# Mutating a minibinder against a Corynebacterium MarR regulator

The target is a MarR family transcriptional regulator from Corynebacterium.

Target sequence: MESIVMMCPMESKFVTDVSSSFCSEMLFSSLVNAQICAWSKIDKAAKIVPGMNAARYLILQNILHHPEGLGVTGLARIQRITDGAASKLCERLESIGLVIRKRLEKDKRRQVIMVTPEGRAAFEEARTHVDEATTQFFSSLTTEEHLQLIDMLRRLSCGEENIDPKGDK

Starting binder: MDKEILDKLIDAAADDIDSAIKYLKDLRKKGYSSSEIYQIIKAALGDAFWPFFYYIFFGSDDQ

Folding the sequences together gives this model.
């Protein structure tokens, strides 16, 4: 092996190793950069509404998508963040009046997070801006490219099927 | 791992993501290694913040 490298153009062996690692690193950094760019545009759009940002918008969206109620632990699992981070985010939403904690009638030891009328109004206003921002972000891609990208990302994803929607709290 | 650092990062992230990024950049300037910062992010915030770690160390040069 070492002799093959020594006899072949050094650039050939080096390029092969660098190209494989380089292509994988480029793909990974491209995914990260695209996610950061999308997040930045969504965050700017959400911030048009006082008290809102991308993280708070997504938390409200997840709570509203679970009318049975989400606890902090369930939210943390869906958001893929720690219980501590989820608890602090919910505390901030509560402090500005967008959510409240409510004990379930069937199990009063459990608390779920509910969106207040003010929180729903703020979410719906932010959604207008966020929907516009996401539409614009993806507008450089054709419909076929959207479908191809969704398929590729779905094949790479390791997440959603492992989430327990009935997790505690 | 330093509990105060974890709590400060959690507080910053709960405020907004830009505050968390600034705090992580401050840790980098104080000499925390990539491995240490990765463990801090994972312990405080979880997996969803992994892209911001990568951005801090491998992103554009607006840093």
């Amino acid at each position: 092996m070492e002799s093959i490298v020594m006899m072949c153009p050094m650039e050939s062996k080096f390029v092969t190793d660098v190209s494989s690692s380089f292509c994988s690193e480029m793909l990974f950094s491209s995914l990260v950069n695209a996610q950061i760019c999308a997040w930045s545009k969504i965050d700017k759009a959400a911030k048009i509404v006082p008290g809102m940002n991308a993280a708070r918008y997504l938390i409200l969206q997840n709570i509203l998508h679970h009318p049975e109620g989400l606890g902090v632990t369930g939210l943390a699992r869906i958001q893929r963040i720690t219980d501590g981070a989820a608890s602090k985010l919910c505390e901030r939403l509560e402090s500005i009046g967008l959510v409240i904690r409510k004990r379930l009638e069937k199990d009063k030891r459990r608390q779920v997070i509910m969106v207040t009328p003010e929180g729903r109004a703020a979410f719906e206003e932010a959604r207008t801006h966020v929907d516009e921002a996401t539409t614009q972000f993806f507008s450089s891609l054709t419909t076929e490219e959207h479908l191809q990208l969704i398929d590729m990302l779905r094949r790479l994803s390791c997440g959603e099927e492992n989430i327990d929607p009935k997790g505690d709290k | 791992m330093d509990k105060e650092i974890l709590d400060k990062l959690i507080d910053a992230a709960a405020d907004d993501i830009d505050s968390a990024i600034k705090y992580l950049k401050d840790l980098r300037k104080k000499g925390y290694s990539s491995s240490e910062i990765y463990q801090i992010i994972k312990a405080a915030l979880g997996d969803a913040f992994w892209p911001f770690f990568y951005y801090i160390f491998f992103g554009s040069d607006d840093q």

All structures and binding effects here are computed estimates that only experiments could confirm.

## Step 1: A48L+F52L

Does A48L+F52L tend to improve or spoil binding?

It is predicted to spoil it badly. Originally, binder loop residue A48 rests against target R80 and shares a backbone hydrogen bond with it, while F52 in helix 4 lies against target W39. The variant cannot be placed reliably, and neither mutation can be blamed alone. The starting design remains the template, the best design so far, on which each step builds.

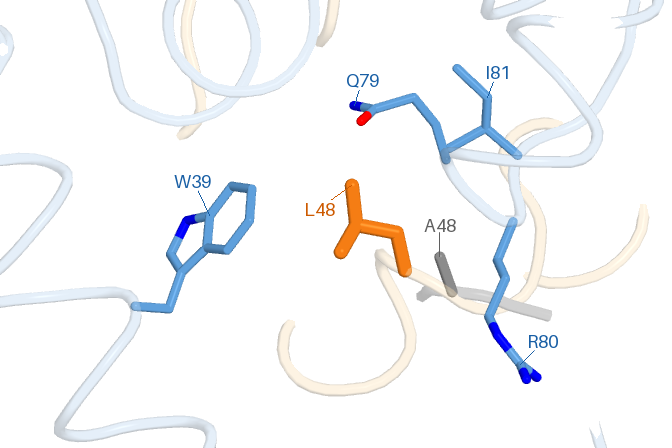
A48L is shown with the old side chain in gray, the new one in orange, and target W39, Q79, R80 and I81 in blue. Dashes in these pictures mark polar contacts in a single prediction; the text follows the consensus of the predictions, so the two can differ.

## Step 2: L45V+Y55H

Is L45V+Y55H likely to make the binder stickier?

No, it is predicted to be less sticky. In the template, L45 in helix 3 bonds backbone to backbone with target T82, and Y55 in helix 4 touches target I36. The new contacts are uncertain. Valine suits helices less well than leucine and may disturb that bond, though Y55H could also contribute. Neither is kept.

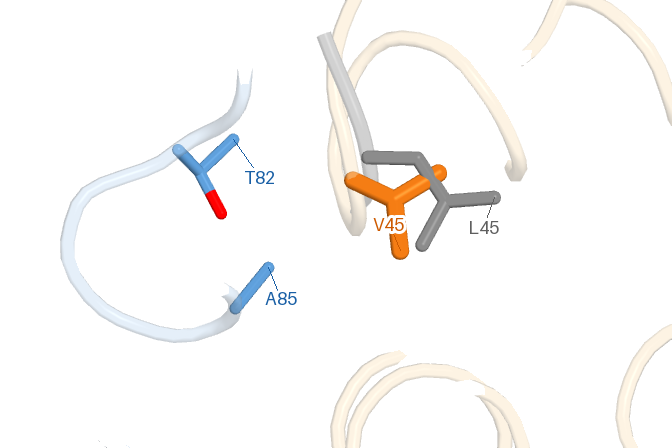
L45V is shown with target T82 and A85.

## Step 3: Y55G

Should Y55G be considered a gain-of-binding variant?

No, its computed effect is about neutral. Glycine gives up the contact with target I36, while binder I10 gains target G84 and binder F52 gains target Q35. The tyrosine ring seems dispensable, or its loss is offset. The template stays.

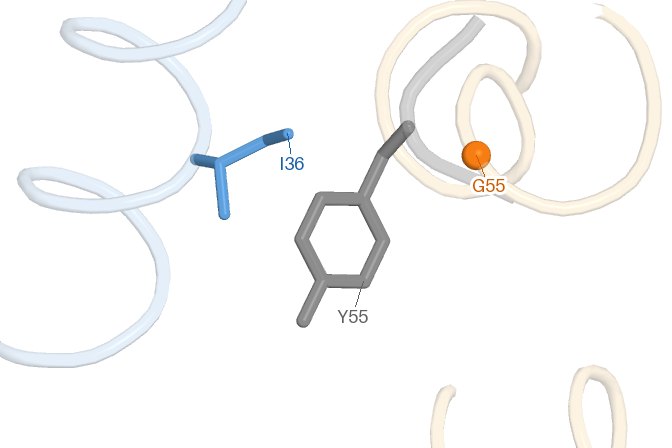
Y55G is shown with target I36.

## Step 4: A13F

Where does A13F land relative to the template?

Above it in predicted binding. In binder helix 1, A13 only grazes target L89, whereas phenylalanine reaches target A55, A85 and L89. The ring probably fills a hydrophobic patch that alanine leaves open. Binder I10 and F49 also gain target G84 and W39, respectively, while binder A14 loses target L89. A13F joins the template.

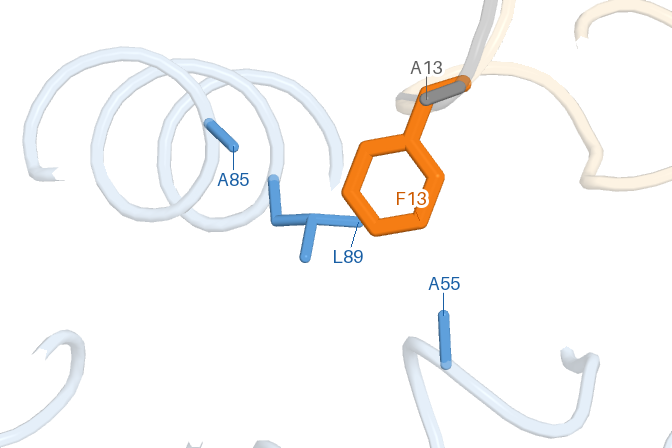
A13F is shown with target A55, A85 and L89.

## Step 5: L45F

What does L45F do to target engagement?

Much weaker engagement is predicted. Binder L45 makes the backbone bond to target T82, and with phenylalanine no dependable binding arrangement emerges. The bulkier ring may fit poorly at this end of helix 3 and displace the backbone. L45 stays.

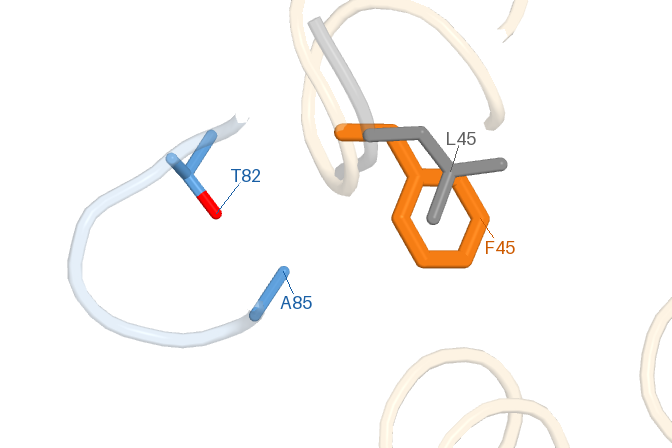
L45F is shown with target T82 and A85.

## Step 6: K42M+A44I

Does K42M+A44I favour binding or disfavour it?

It strongly disfavours modelled binding. In the template's helix 3, K42 brushes target T82 and the backbone of A44 hydrogen-bonds to it. The variant's placement is unresolved. A branched isoleucine might crowd this close approach, but the lost lysine charge could matter too. Both mutations are dropped.

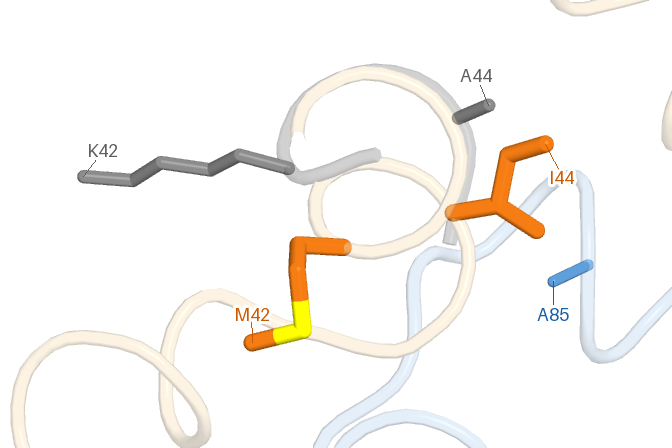
K42M+A44I is laid onto the template's pose, with target A85 drawn.

## Step 7: A14D+Y54R

Would A14D+Y54R improve binding or spoil it?

It is expected to spoil it severely. Binder A14 hydrogen-bonds through its backbone to target R56 and sits against target K88 and R92. Aspartate instead makes a backbone bond to target N53, salt bridges with target R56 and R92, and contact with target L89 and R92. In helix 4, arginine loses Y54's hold on target F28, S29 and V32.

The binder shifts: among other changes, its D7 pairs with target K88, its F13 leaves target A85, and its D15 loses the bond to target N53. New salt bridges apparently cannot repay the disruption. The template stands.

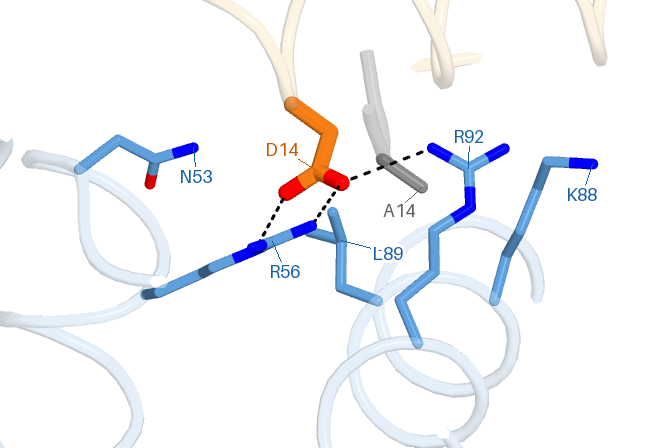
A14D is shown with target N53, R56, K88, L89 and R92.

## Step 8: M1P

Is M1P likely to make the binder stickier?

No, predicted binding is essentially unchanged. Neither methionine nor proline at the binder's N-terminus makes lasting contact with the target, which probably explains the indifference. M1 stays.

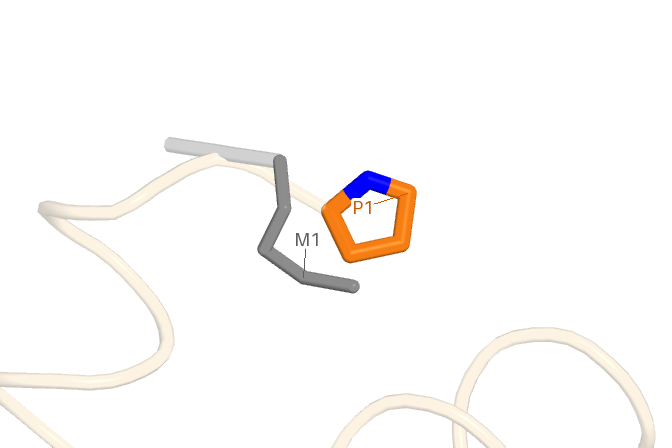
M1P is shown, with no target residue close enough to draw.

## Step 9: A14N+L45W

Does A14N+L45W count as a gain-of-binding variant?

No, it suffers a large predicted loss. The template's A14 and L45 make backbone bonds to target R56 and T82, respectively, and the variant has no trustworthy bound position. Larger side chains may crowd either site. Neither is carried forward.

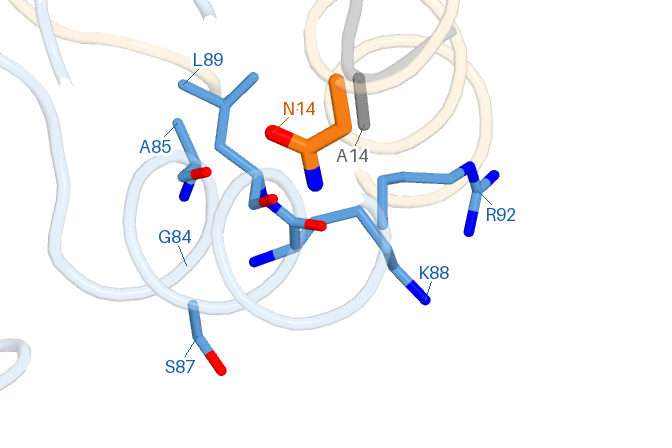
A14N is laid onto the template's pose, with target G84, A85, S87, K88, L89 and R92.

## Step 10: A14I+G46D

Where does A14I+G46D land relative to the template?

Far below it in computed binding. Binder A14 lies against target K88 and R92, while G46, in the loop after helix 3, skims target R80, I81 and T82. The new contacts cannot be assigned. Isoleucine may be too bulky, or the loop may need glycine's flexibility. The template is unchanged.

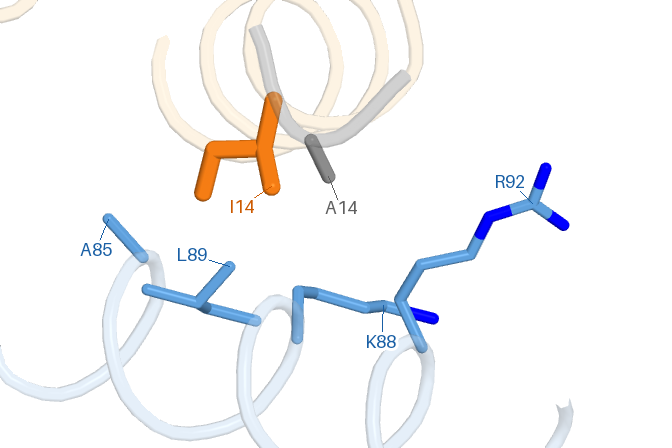
A14I is shown with target A85, K88, L89 and R92.

## Step 11: F13V+G46T

What consequence does F13V+G46T have for engagement?

It is predicted to become far weaker, and no convincing complex emerges. Valine is probably too short to cover target A55, A85 and L89 as binder F13 does, and threonine may strain the loop beside target R80 to T82. The effects cannot be separated, and both mutations are discarded.

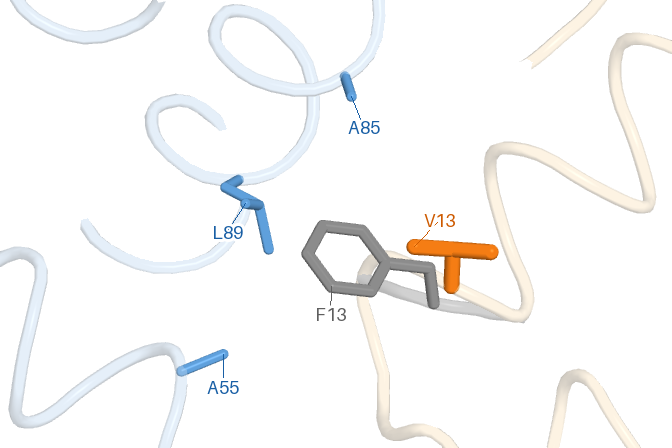
F13V is shown with target A55, A85 and L89.

## Step 12: S19D+F49Y

Does S19D+F49Y favour binding or disfavour it?

It favours predicted binding. Tyrosine at binder loop position 49 keeps phenylalanine's contacts with target W39 and I81, while position 19 in helix 2 makes no persistent contact before or after. Binder A14 gains target L89, binder Y55 gains target V32, and binder W50 loses target F28. These shifts do not clearly explain the gain or show which mutation causes it. Both join the template.

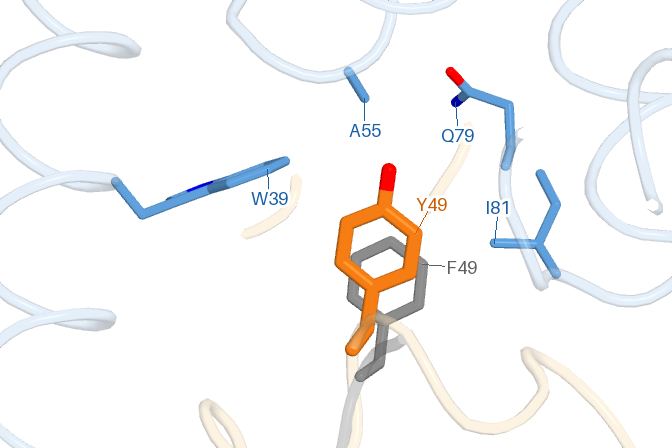
F49Y is shown with target W39, A55, Q79 and I81.

## Step 13: A44S

Does A44S tend to improve or spoil binding?

It tends to spoil it in the predictions. Serine keeps alanine's backbone bond to target T82, so the contacts offer no explanation. Its lower helix preference might loosen binder helix 3. A44 stays.

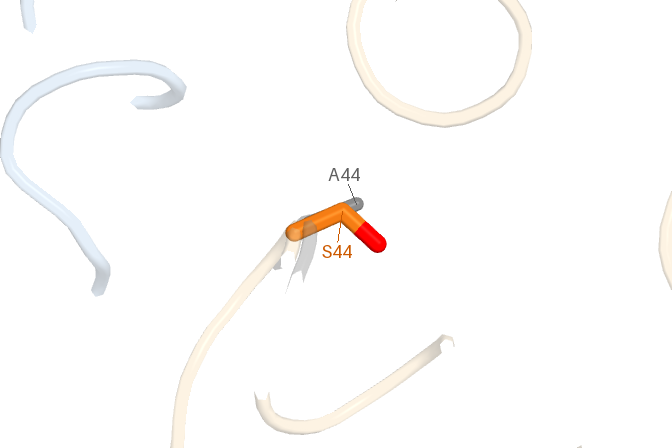
A44S is shown, with no target residue close enough to draw.

## Step 14: Y55K

Is the binder likely to be stickier with Y55K?

No, modelled binding is about the same. Binder Y55 touches target V32 and I36, and lysine retains only I36, presumably through its hydrocarbon stem. Binder A14 and P51 pick up target R92 and Q35, respectively. As with Y55G, the ring appears optional, but the template keeps it.

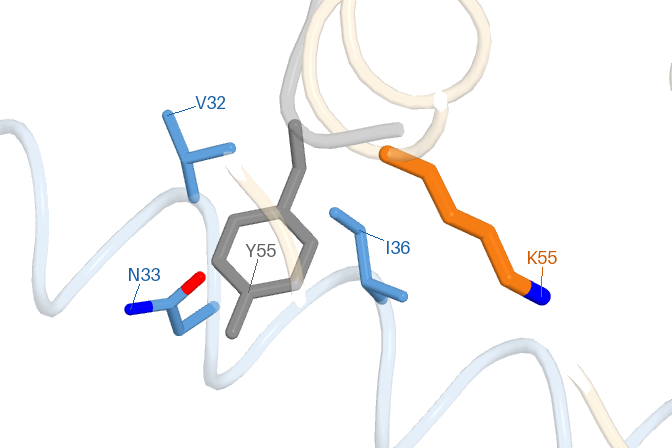
Y55K is shown with target V32, N33 and I36.

## Step 15: I10Y

Should I10Y be considered a gain-of-binding variant?

No, predicted binding falls sharply. In binder helix 1, I10 rests on target G84 and K88, and tyrosine keeps both while adding target A85. The contacts alone do not account for the loss, although a large ring with a polar hydroxyl may fit poorly so near the target helix. I10 stays.

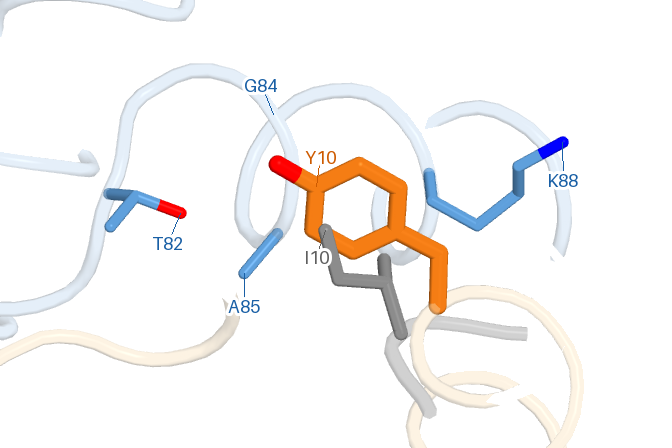
I10Y is shown with target T82, G84, A85 and K88.

## Step 16: F52L

Where does F52L land relative to the template?

Above it in predicted binding. Binder F52 lies against target I36 and W39, whereas leucine has no stable target contact. Binder P51 gains target Q35, and binder Y55 loses target V32. The smaller side chain may let helix 4 settle better, though the contacts leave this open. F52L joins the template. This casts suspicion on A48L in step 1, although the template differs there.

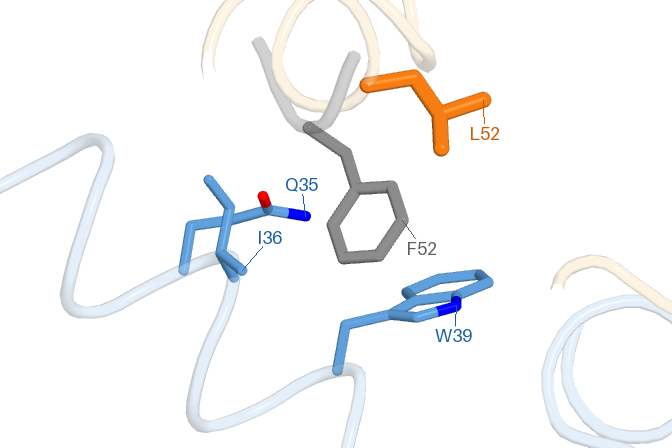
F52L is shown with target Q35, I36 and W39.

## Step 17: I56M

What does I56M do to target engagement?

Weaker engagement is expected. Neither residue at this helix 4 position consistently touches the target, so any effect is probably indirect, perhaps through the binder's own packing. I56 stays.

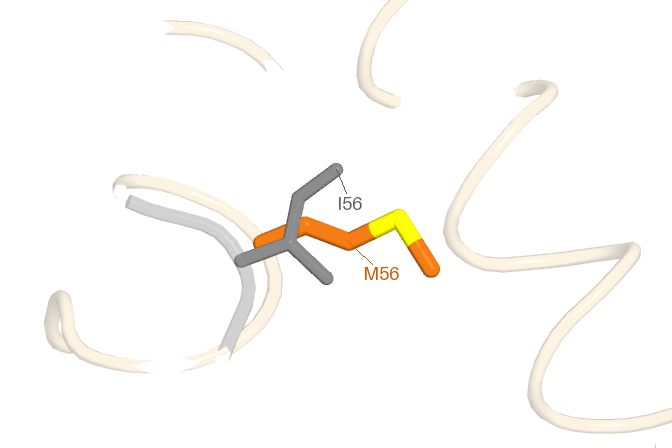
I56M is shown, with no target residue close enough to draw.

## Step 18: D47E+A48M

Does D47E+A48M favour binding or disfavour it?

It disfavours computed binding. Both binder loop positions keep their backbone bonds to target R80, and methionine extends alanine's contact with that residue to target W39 and I81. It may crowd binder Y49, which uses the same surface, but D47E could also be responsible. Neither is kept.

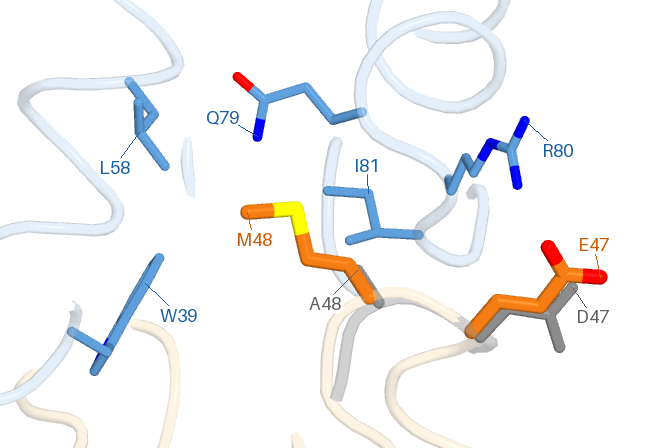
D47E+A48M is shown with target W39, L58, Q79, R80 and I81.

## The resulting design

The best design carries A13F+S19D+F49Y+F52L. Its interface is confidently modelled, and its predicted binding is far better than the starting binder's.

Final binder: MDKEILDKLIDAFADDIDDAIKYLKDLRKKGYSSSEIYQIIKAALGDAYWPLFYYIFFGSDDQ

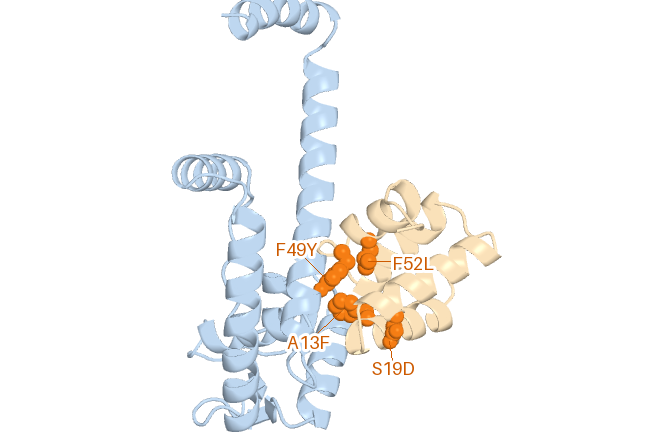
The final complex shows the target in pale blue and the binder in pale orange, with side chains that differ from the start as orange spheres.

## What this target wants

In binder helix 1, the predictions favour phenylalanine at 13 over target A55, A85 and L89, and isoleucine over tyrosine at 10. Alanine seems safest at 14, though its replacements are tested only in pairs. The best design also places acidic D11 and D15 by the target's basic K88 and R92 patch, and D16 and D18 by target K47.

Binder positions 44 to 48 supply backbone bonds to target R80 and T82. Every variant touching this stretch lowers predicted binding, which argues for keeping L45, D47 and the small A44, G46 and A48.

Around target F28 to W39, the predictions favour an aromatic binder residue at 49 (tyrosine, tested together with S19D), leucine at 52, isoleucine at 56 and probably tyrosine at 54, while 55 is tolerant. They discourage adding bulk or charge merely to make more contacts, since extra packing and new salt bridges can both accompany weaker computed binding.